Designing a Minibinder for CGI121

The binder covers a largely helical surface of CGI121, an EKC/KEOPS complex subunit from Euplotes crassus, where leucines and histidines lie alongside charged and polar side chains.

The target sequence: MEEVRLSSTQFEGYHLAMSLYKVTDEANAVKVQEQLQKAVAEHKDSFCIINPEFVVTVLQVSLGVHKALHHLKHNKMRTESLNTEILYNLHPAHTITKCLDTMGLKSIKKGFLAVIISKEGQDAPLIPDLEHVERQDINDLSDYTDVVKMKELYDIPDEVMEFERGFSSEVYSTLALKNN

The starting binder, 74 residues long: VRFRAADNEVNFSPEERREMQRLIREYLRELERRGVPGFDEKFAQRLFRRLPYMDSDQLEFLGQFGREVLEQSR

Computed backbone of the complex, before any changes:
Amino acid sequence: MEEVRLSSTQFEGYHLAMSLYKVTDEANAVKVQEQLQKAVAEHKDSFCIINPEFVVTVLQVSLGVHKALHHLKHNKMRTESLNTEILYNLHPAHTITKCLDTMGLKSIKKGFLAVIISKEGQDAPLIPDLEHVERQDINDLSDYTDVVKMKELYDIPDEVMEFERGFSSEVYSTLALKNN
Amino acid sequence: VRFRAADNEVNFSPEERREMQRLIREYLRELERRGVPGFDEKFAQRLFRRLPYMDSDQLEFLGQFGREVLEQSR
Repeated sequence: MEEVRLSSTQFEGYHLAMSLYKVTDEANAVKVQEQLQKAVAEHKDSFCIINPEFVVTVLQVSLGVHKALHHLKHNKMRTESLNTEILYNLHPAHTITKCLDTMGLKSIKKGFLAVIISKEGQDAPLIPDLEHVERQDINDLSDYTDVVKMKELYDIPDEVMEFERGFSSEVYSTLALKNN
Repeated sequence: VRFRAADNEVNFSPEERREMQRLIREYLRELERRGVPGFDEKFAQRLFRRLPYMDSDQLEFLGQFGREVLEQSR
């Protein structure tokens, strides 16, 4: 499993852990969402659930997390909690509700990306066992990406064919430049 | 120093702004040389056009994130 570490002084030694999950039966998506909602509500600053349809790479997620931690440290957050700030940073729109609806747990169907954020020297949050899900290899993240929806959201030109290089370039530049 | 309430804001001097912009360009060139997916000439062109107009807060974020990506790509 690939893991992104946060090591700059701006982040004060935060550790990031990402896990990909499949919803084993789409009929249980609502039950999965309910389980996740409870965990997110108890861990608003350390646990984030992301809709993988709009995620290309782990680095995209890392960009959103670093930006959220930067906003938290400098009292520049647009939302009330770290988990919602991450979702806001992962979407090109400036409407908070739109970002949360698109990127958040209410939109998951086939799978989800779970992100745990812990500060160095502190225990990671205890997340309860989840039913109706199977842990996946994080390297399969792109299997959950909706290419058609991504091209529409980011206005990606039709001639962009390389998933890793072309999509990533458009996504990274759009999100890096958002809100300034 | 930056933990005082009034010191949460980032305010670079003109010299610090130029140095941060130089560092960000250097990070992007190195990421492109390493072939890190997504850090291509198009990304660099978009960012370089915006660097002179970014506030200190955005420059600090990009410098810190760029350094982190560079460290992870070794």

All structures and binding effects here are computed, not measured. Each step makes substitutions in the incumbent, the best design so far, and is compared with it.

1. Do R to E at position 2, D to E at 57, E to P at 60 and F to M at 65 strengthen binding? No, predicted binding gets far weaker. In the incumbent, R2 lies near the target's like-charged K73, while D57, E60 and F65 engage the target helix spanning L59 to H74. The variant cannot be placed reliably. Proline may disrupt the binder's third helix, but no single substitution can be blamed.

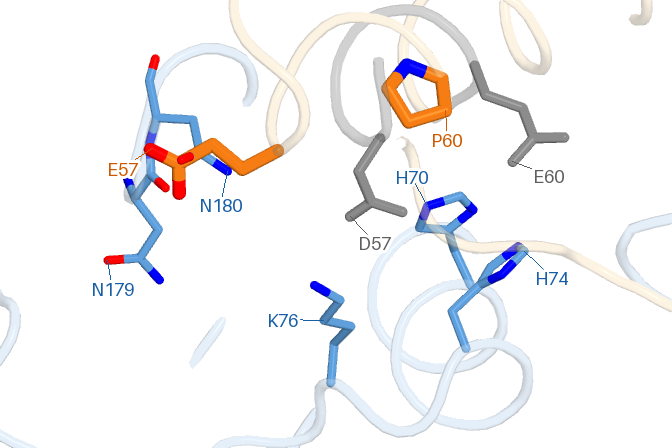
D to E at 57 and E to P at 60, overlaid on the earlier pose near target H70 and H74, with old side chains gray, new ones orange and target residues blue. Dashes in these pictures mark polar contacts in a single prediction; the text counts only contacts that most of the models share.

2. What does R to Q at position 46 do? It severely impairs modelled binding. Arginine, on the binder's second helix, forms a salt bridge with target E170 and both packs against and hydrogen-bonds to S173. Shorter, uncharged glutamine keeps only the hydrogen bond, suggesting that charge and reach matter here.

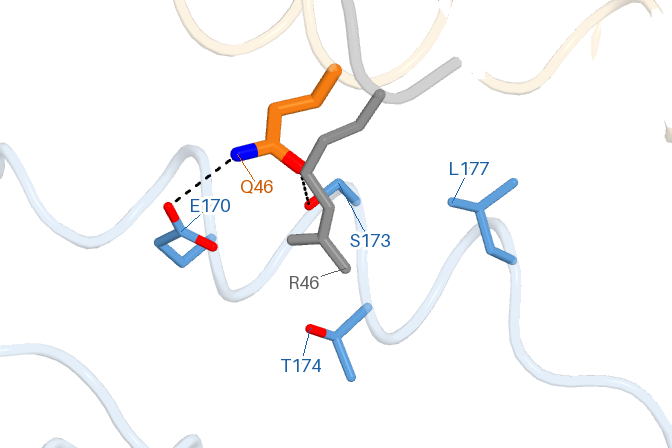
R to Q at 46, with target E170 and S173.

3. Does E to M at position 60 help, or is it a liability? It is a major predicted liability. Glutamate rests against target H70 and hydrogen-bonds to H74. With methionine, no dependable binding arrangement emerges, so there are no new contacts to explain the loss.

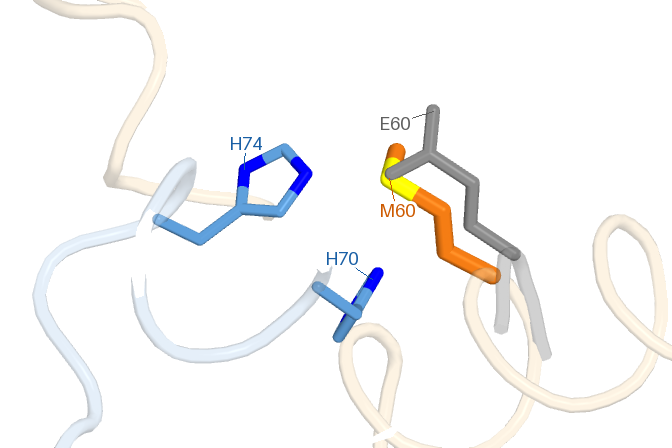
E to M at 60, with target H70 and H74.

4. Is the variant with L to I at position 47 a stronger binder? Yes, it is predicted to be stronger, and becomes the incumbent. Both side chains rest on target L177 from the second helix. Isoleucine's branching may fit better, though the contacts show no difference.

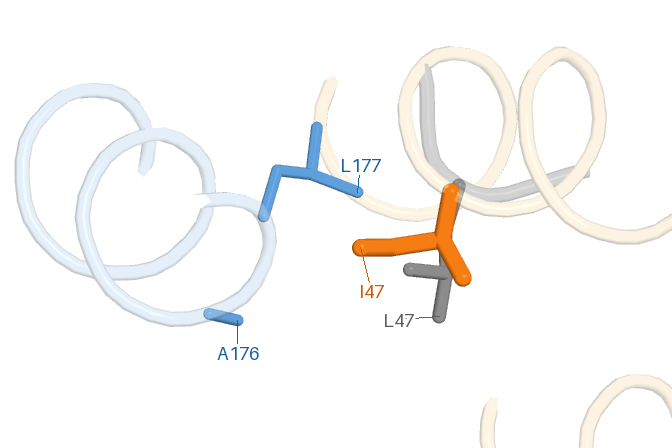
L to I at 47, with target A176 and L177.

5. Does E to W at position 68 strengthen binding? Yes, computed binding strengthens, and W68 is carried forward. Glutamate, on the third helix, lies against only target S7. Tryptophan adds L6, L59, S62 and H66, so its broad ring probably buries greasy surface that a carboxylate leaves uncovered.

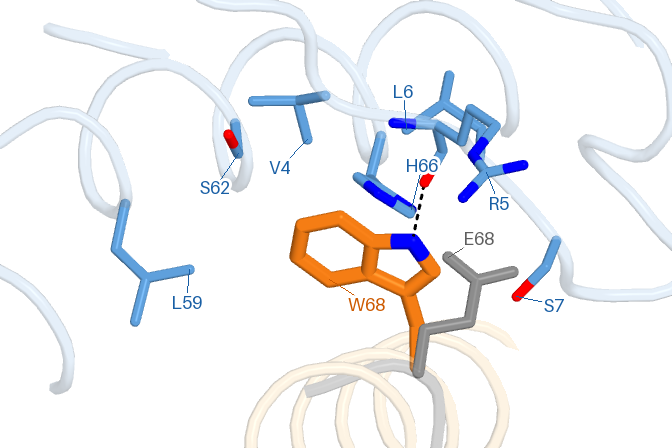
E to W at 68, with target L6, S7, L59, S62 and H66.

6. What happens with D to V at position 40? Predicted binding suffers badly. The loop aspartate hydrogen-bonds to target S169, whereas valine only grazes S169 and R165. The binder's G38 backbone picks up a bond to S169, but its P37 leaves target R165 and its W68 leaves L59. Aspartate's polar anchor may help seat the wider interface.

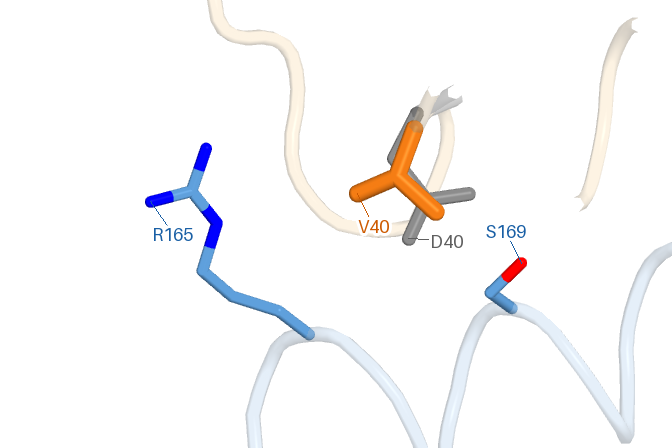
D to V at 40, with target R165 and S169.

7. Is A to E at position 6 an improvement or a liability? Neither; the prediction is neutral. Neither residue at this loop position touches the target consistently, so the added charge apparently has no partner.

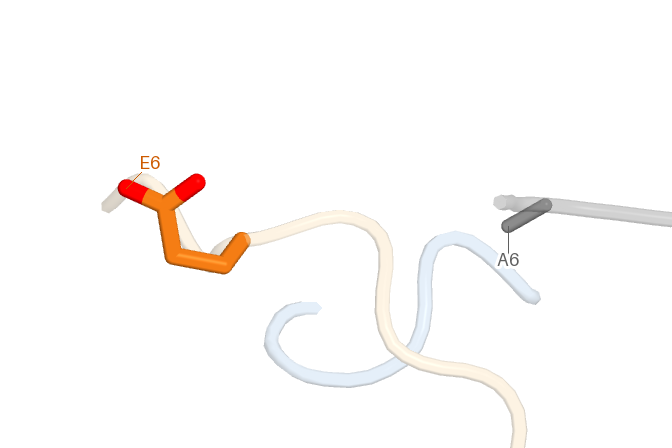
A to E at 6, with the old binder overlaid on the new pose and no target residue near enough to draw.

8. Does the variant with E to A at position 9 bind more strongly? No, it is expected to bind about as well. The loop glutamate merely brushes target K76, and alanine makes no lasting contact. A hydrogen bond from binder D57 to target H70 also disappears, without evident cost.

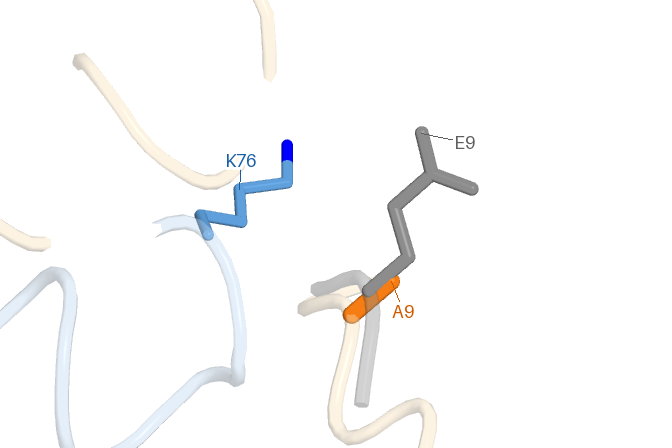
E to A at 9, with target K76.

9. Does F to Q at position 65 strengthen binding? No, modelled binding weakens. Phenylalanine sits against target L63 and H66. Glutamine keeps both contacts and adds hydrogen bonds to H66 and the L63 backbone, yet binder V10, D57 and E60 lose contacts with target H70 or H74. The extra bonds seem a poor exchange for the aromatic ring.

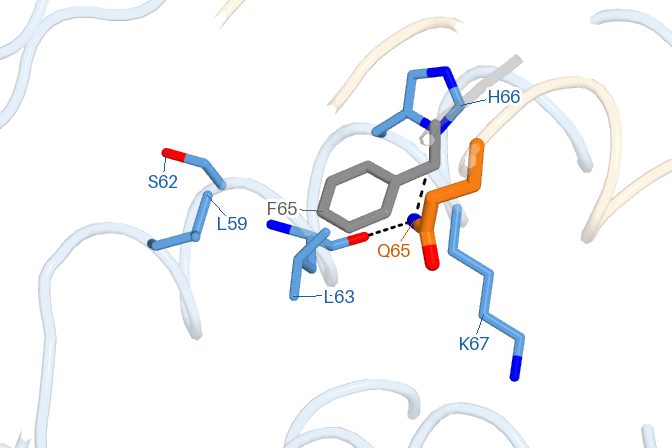
F to Q at 65, with target L63 and H66.

10. What do A to M at position 6, E to L at 9, E to D at 71 and Q to Y at 72 do together? They leave predicted binding about unchanged. The first three new residues have no consistent target partner. Tyrosine lies against target L6 and L59, where glutamine only skimmed S7, but this added packing brings the group no net gain.

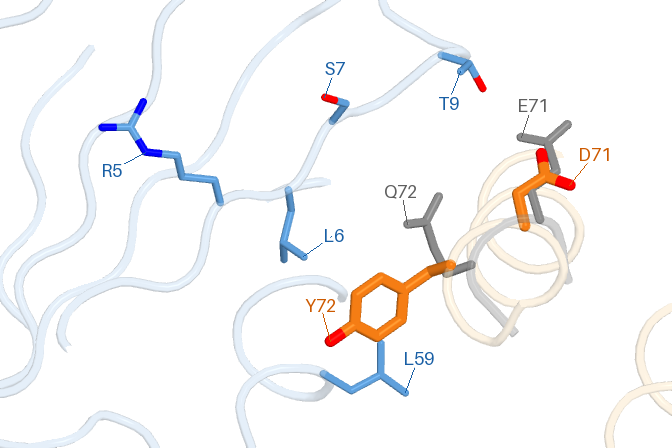
Q to Y at 72 and E to D at 71, with target L6, S7 and L59.

11. Do G to H at position 38, E to G at 60, F to N at 61 and Q to S at 64 help or hurt? They hurt computed binding greatly. The new histidine and serine firm up faint contacts with target Y172 and F11, respectively. Glycine, however, loses the bond to target H74 and most contact with H70, while asparagine gives up H66 and bonds to H71. Thinner coverage of these histidines is a plausible cause, though no substitution is isolated.

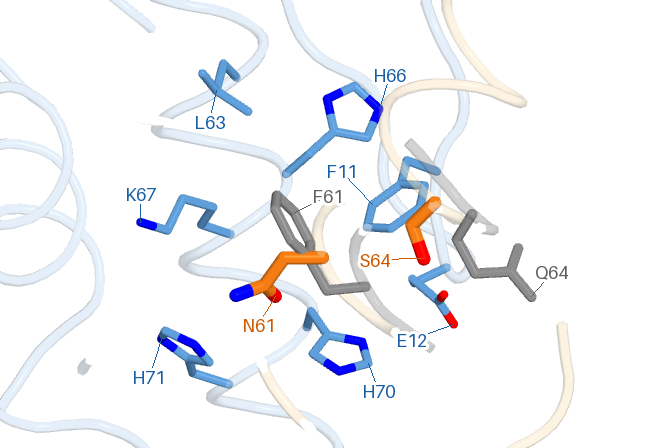
F to N at 61 and Q to S at 64, with target F11, H66, K67, H70 and H71.

12. Is the variant with F to W at position 43 stronger? No, it is predicted to be weaker. Both rings press on target Y172 and S173, but binder P37 loses its contact with target R165. The larger ring may nudge the neighbouring loop aside.

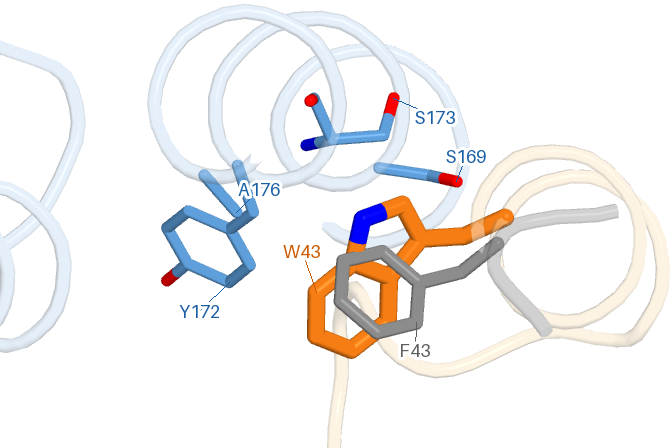
F to W at 43, with target Y172 and S173.

13. Does E to Y at position 60 strengthen binding? No, predicted binding stays about the same. Tyrosine loses glutamate's hydrogen bond to target H74 but lies against both H70 and H74. Perhaps ring packing compensates in a way that methionine, tried on an earlier incumbent, cannot.

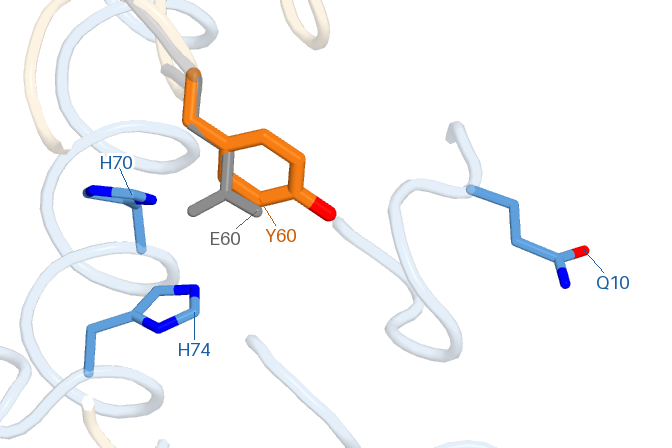
E to Y at 60, with target H70 and H74.

14. What do D to G at position 7, N to E at 8, R to A at 50 and D to L at 57 do? They enhance modelled binding and give a new incumbent. Leucine trades aspartate's hydrogen bonds to target H70 for packing across H70, H71, H74 and K76. Binder G7 and R4 gain backbone bonds to target K73, and binder Q58 bonds to the backbone of target A176 and L177. Binder E8 keeps the backbone bond to target H74, while A50 largely lets go of L177. Broader packing and backbone pairing may both contribute, but the credit belongs to the group.

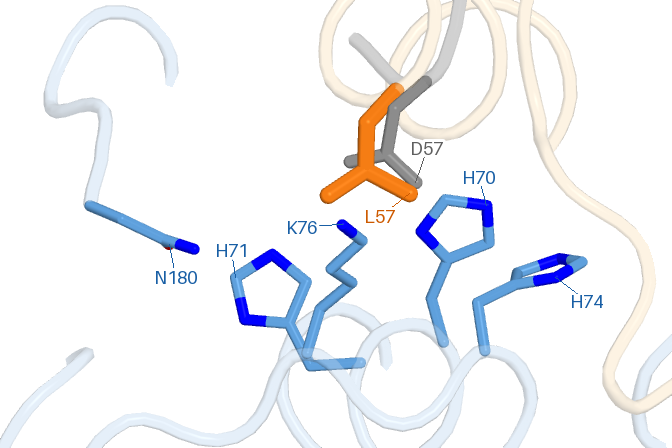
D to L at 57, with target H70, H71, H74 and K76.

15. Is E to D at position 9 a gain or a liability? Neither, by prediction. Shortening the side chain removes only a glancing contact with target K76, which probably contributes little.

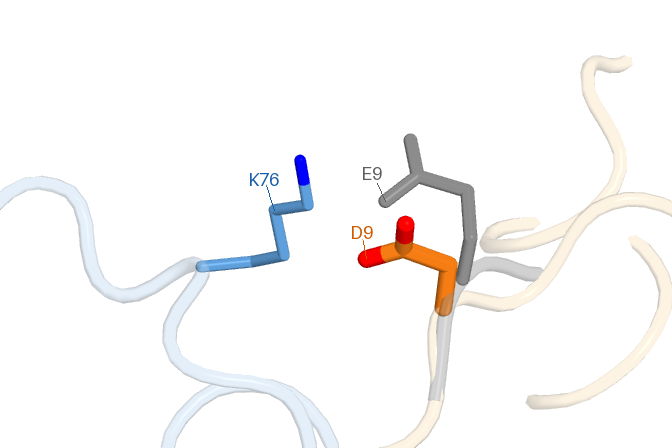
E to D at 9, with target K76.

The best design is the incumbent from step 14, carrying I47, W68, G7, E8, A50 and L57. It has a confidently modelled interface and is predicted to bind far better than the start.

Its sequence: VRFRAAGEEVNFSPEERREMQRLIREYLRELERRGVPGFDEKFAQRIFRALPYMDSLQLEFLGQFGRWVLEQSR

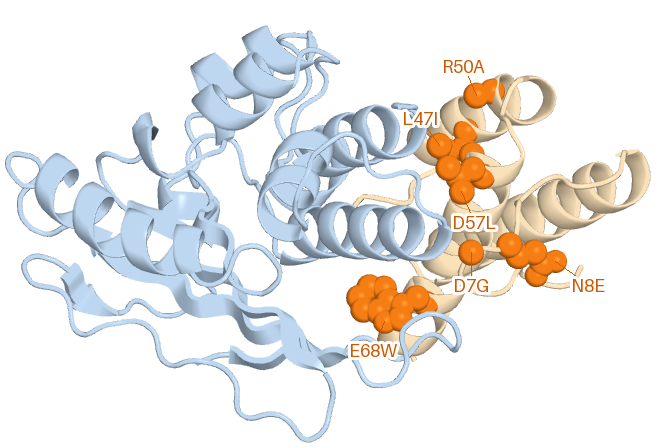
The final complex, with the target pale blue, the binder pale orange and side chains that differ from the start as orange spheres.

What, then, does this target want? The predictions favor bulky hydrophobic residues on the binder's third helix: W68 over target L6 and L59, F65 over L63 and H66, and, on less direct evidence, F61 and L57 along the histidines. Binder position 60 accepts glutamate or tyrosine. On the other side, they favor binder F43 against target Y172, I47 against L177, D40 bonding to S169 and a long, positive R46 reaching E170. The binder's early loop offers backbone bonds to target K73 and H74, while the side chains tried at 6 and 9 matter little. The predictions argue against valine at 40, tryptophan at 43, glutamine at 46 or 65, and methionine at 60, where proline and glycine are also suspect.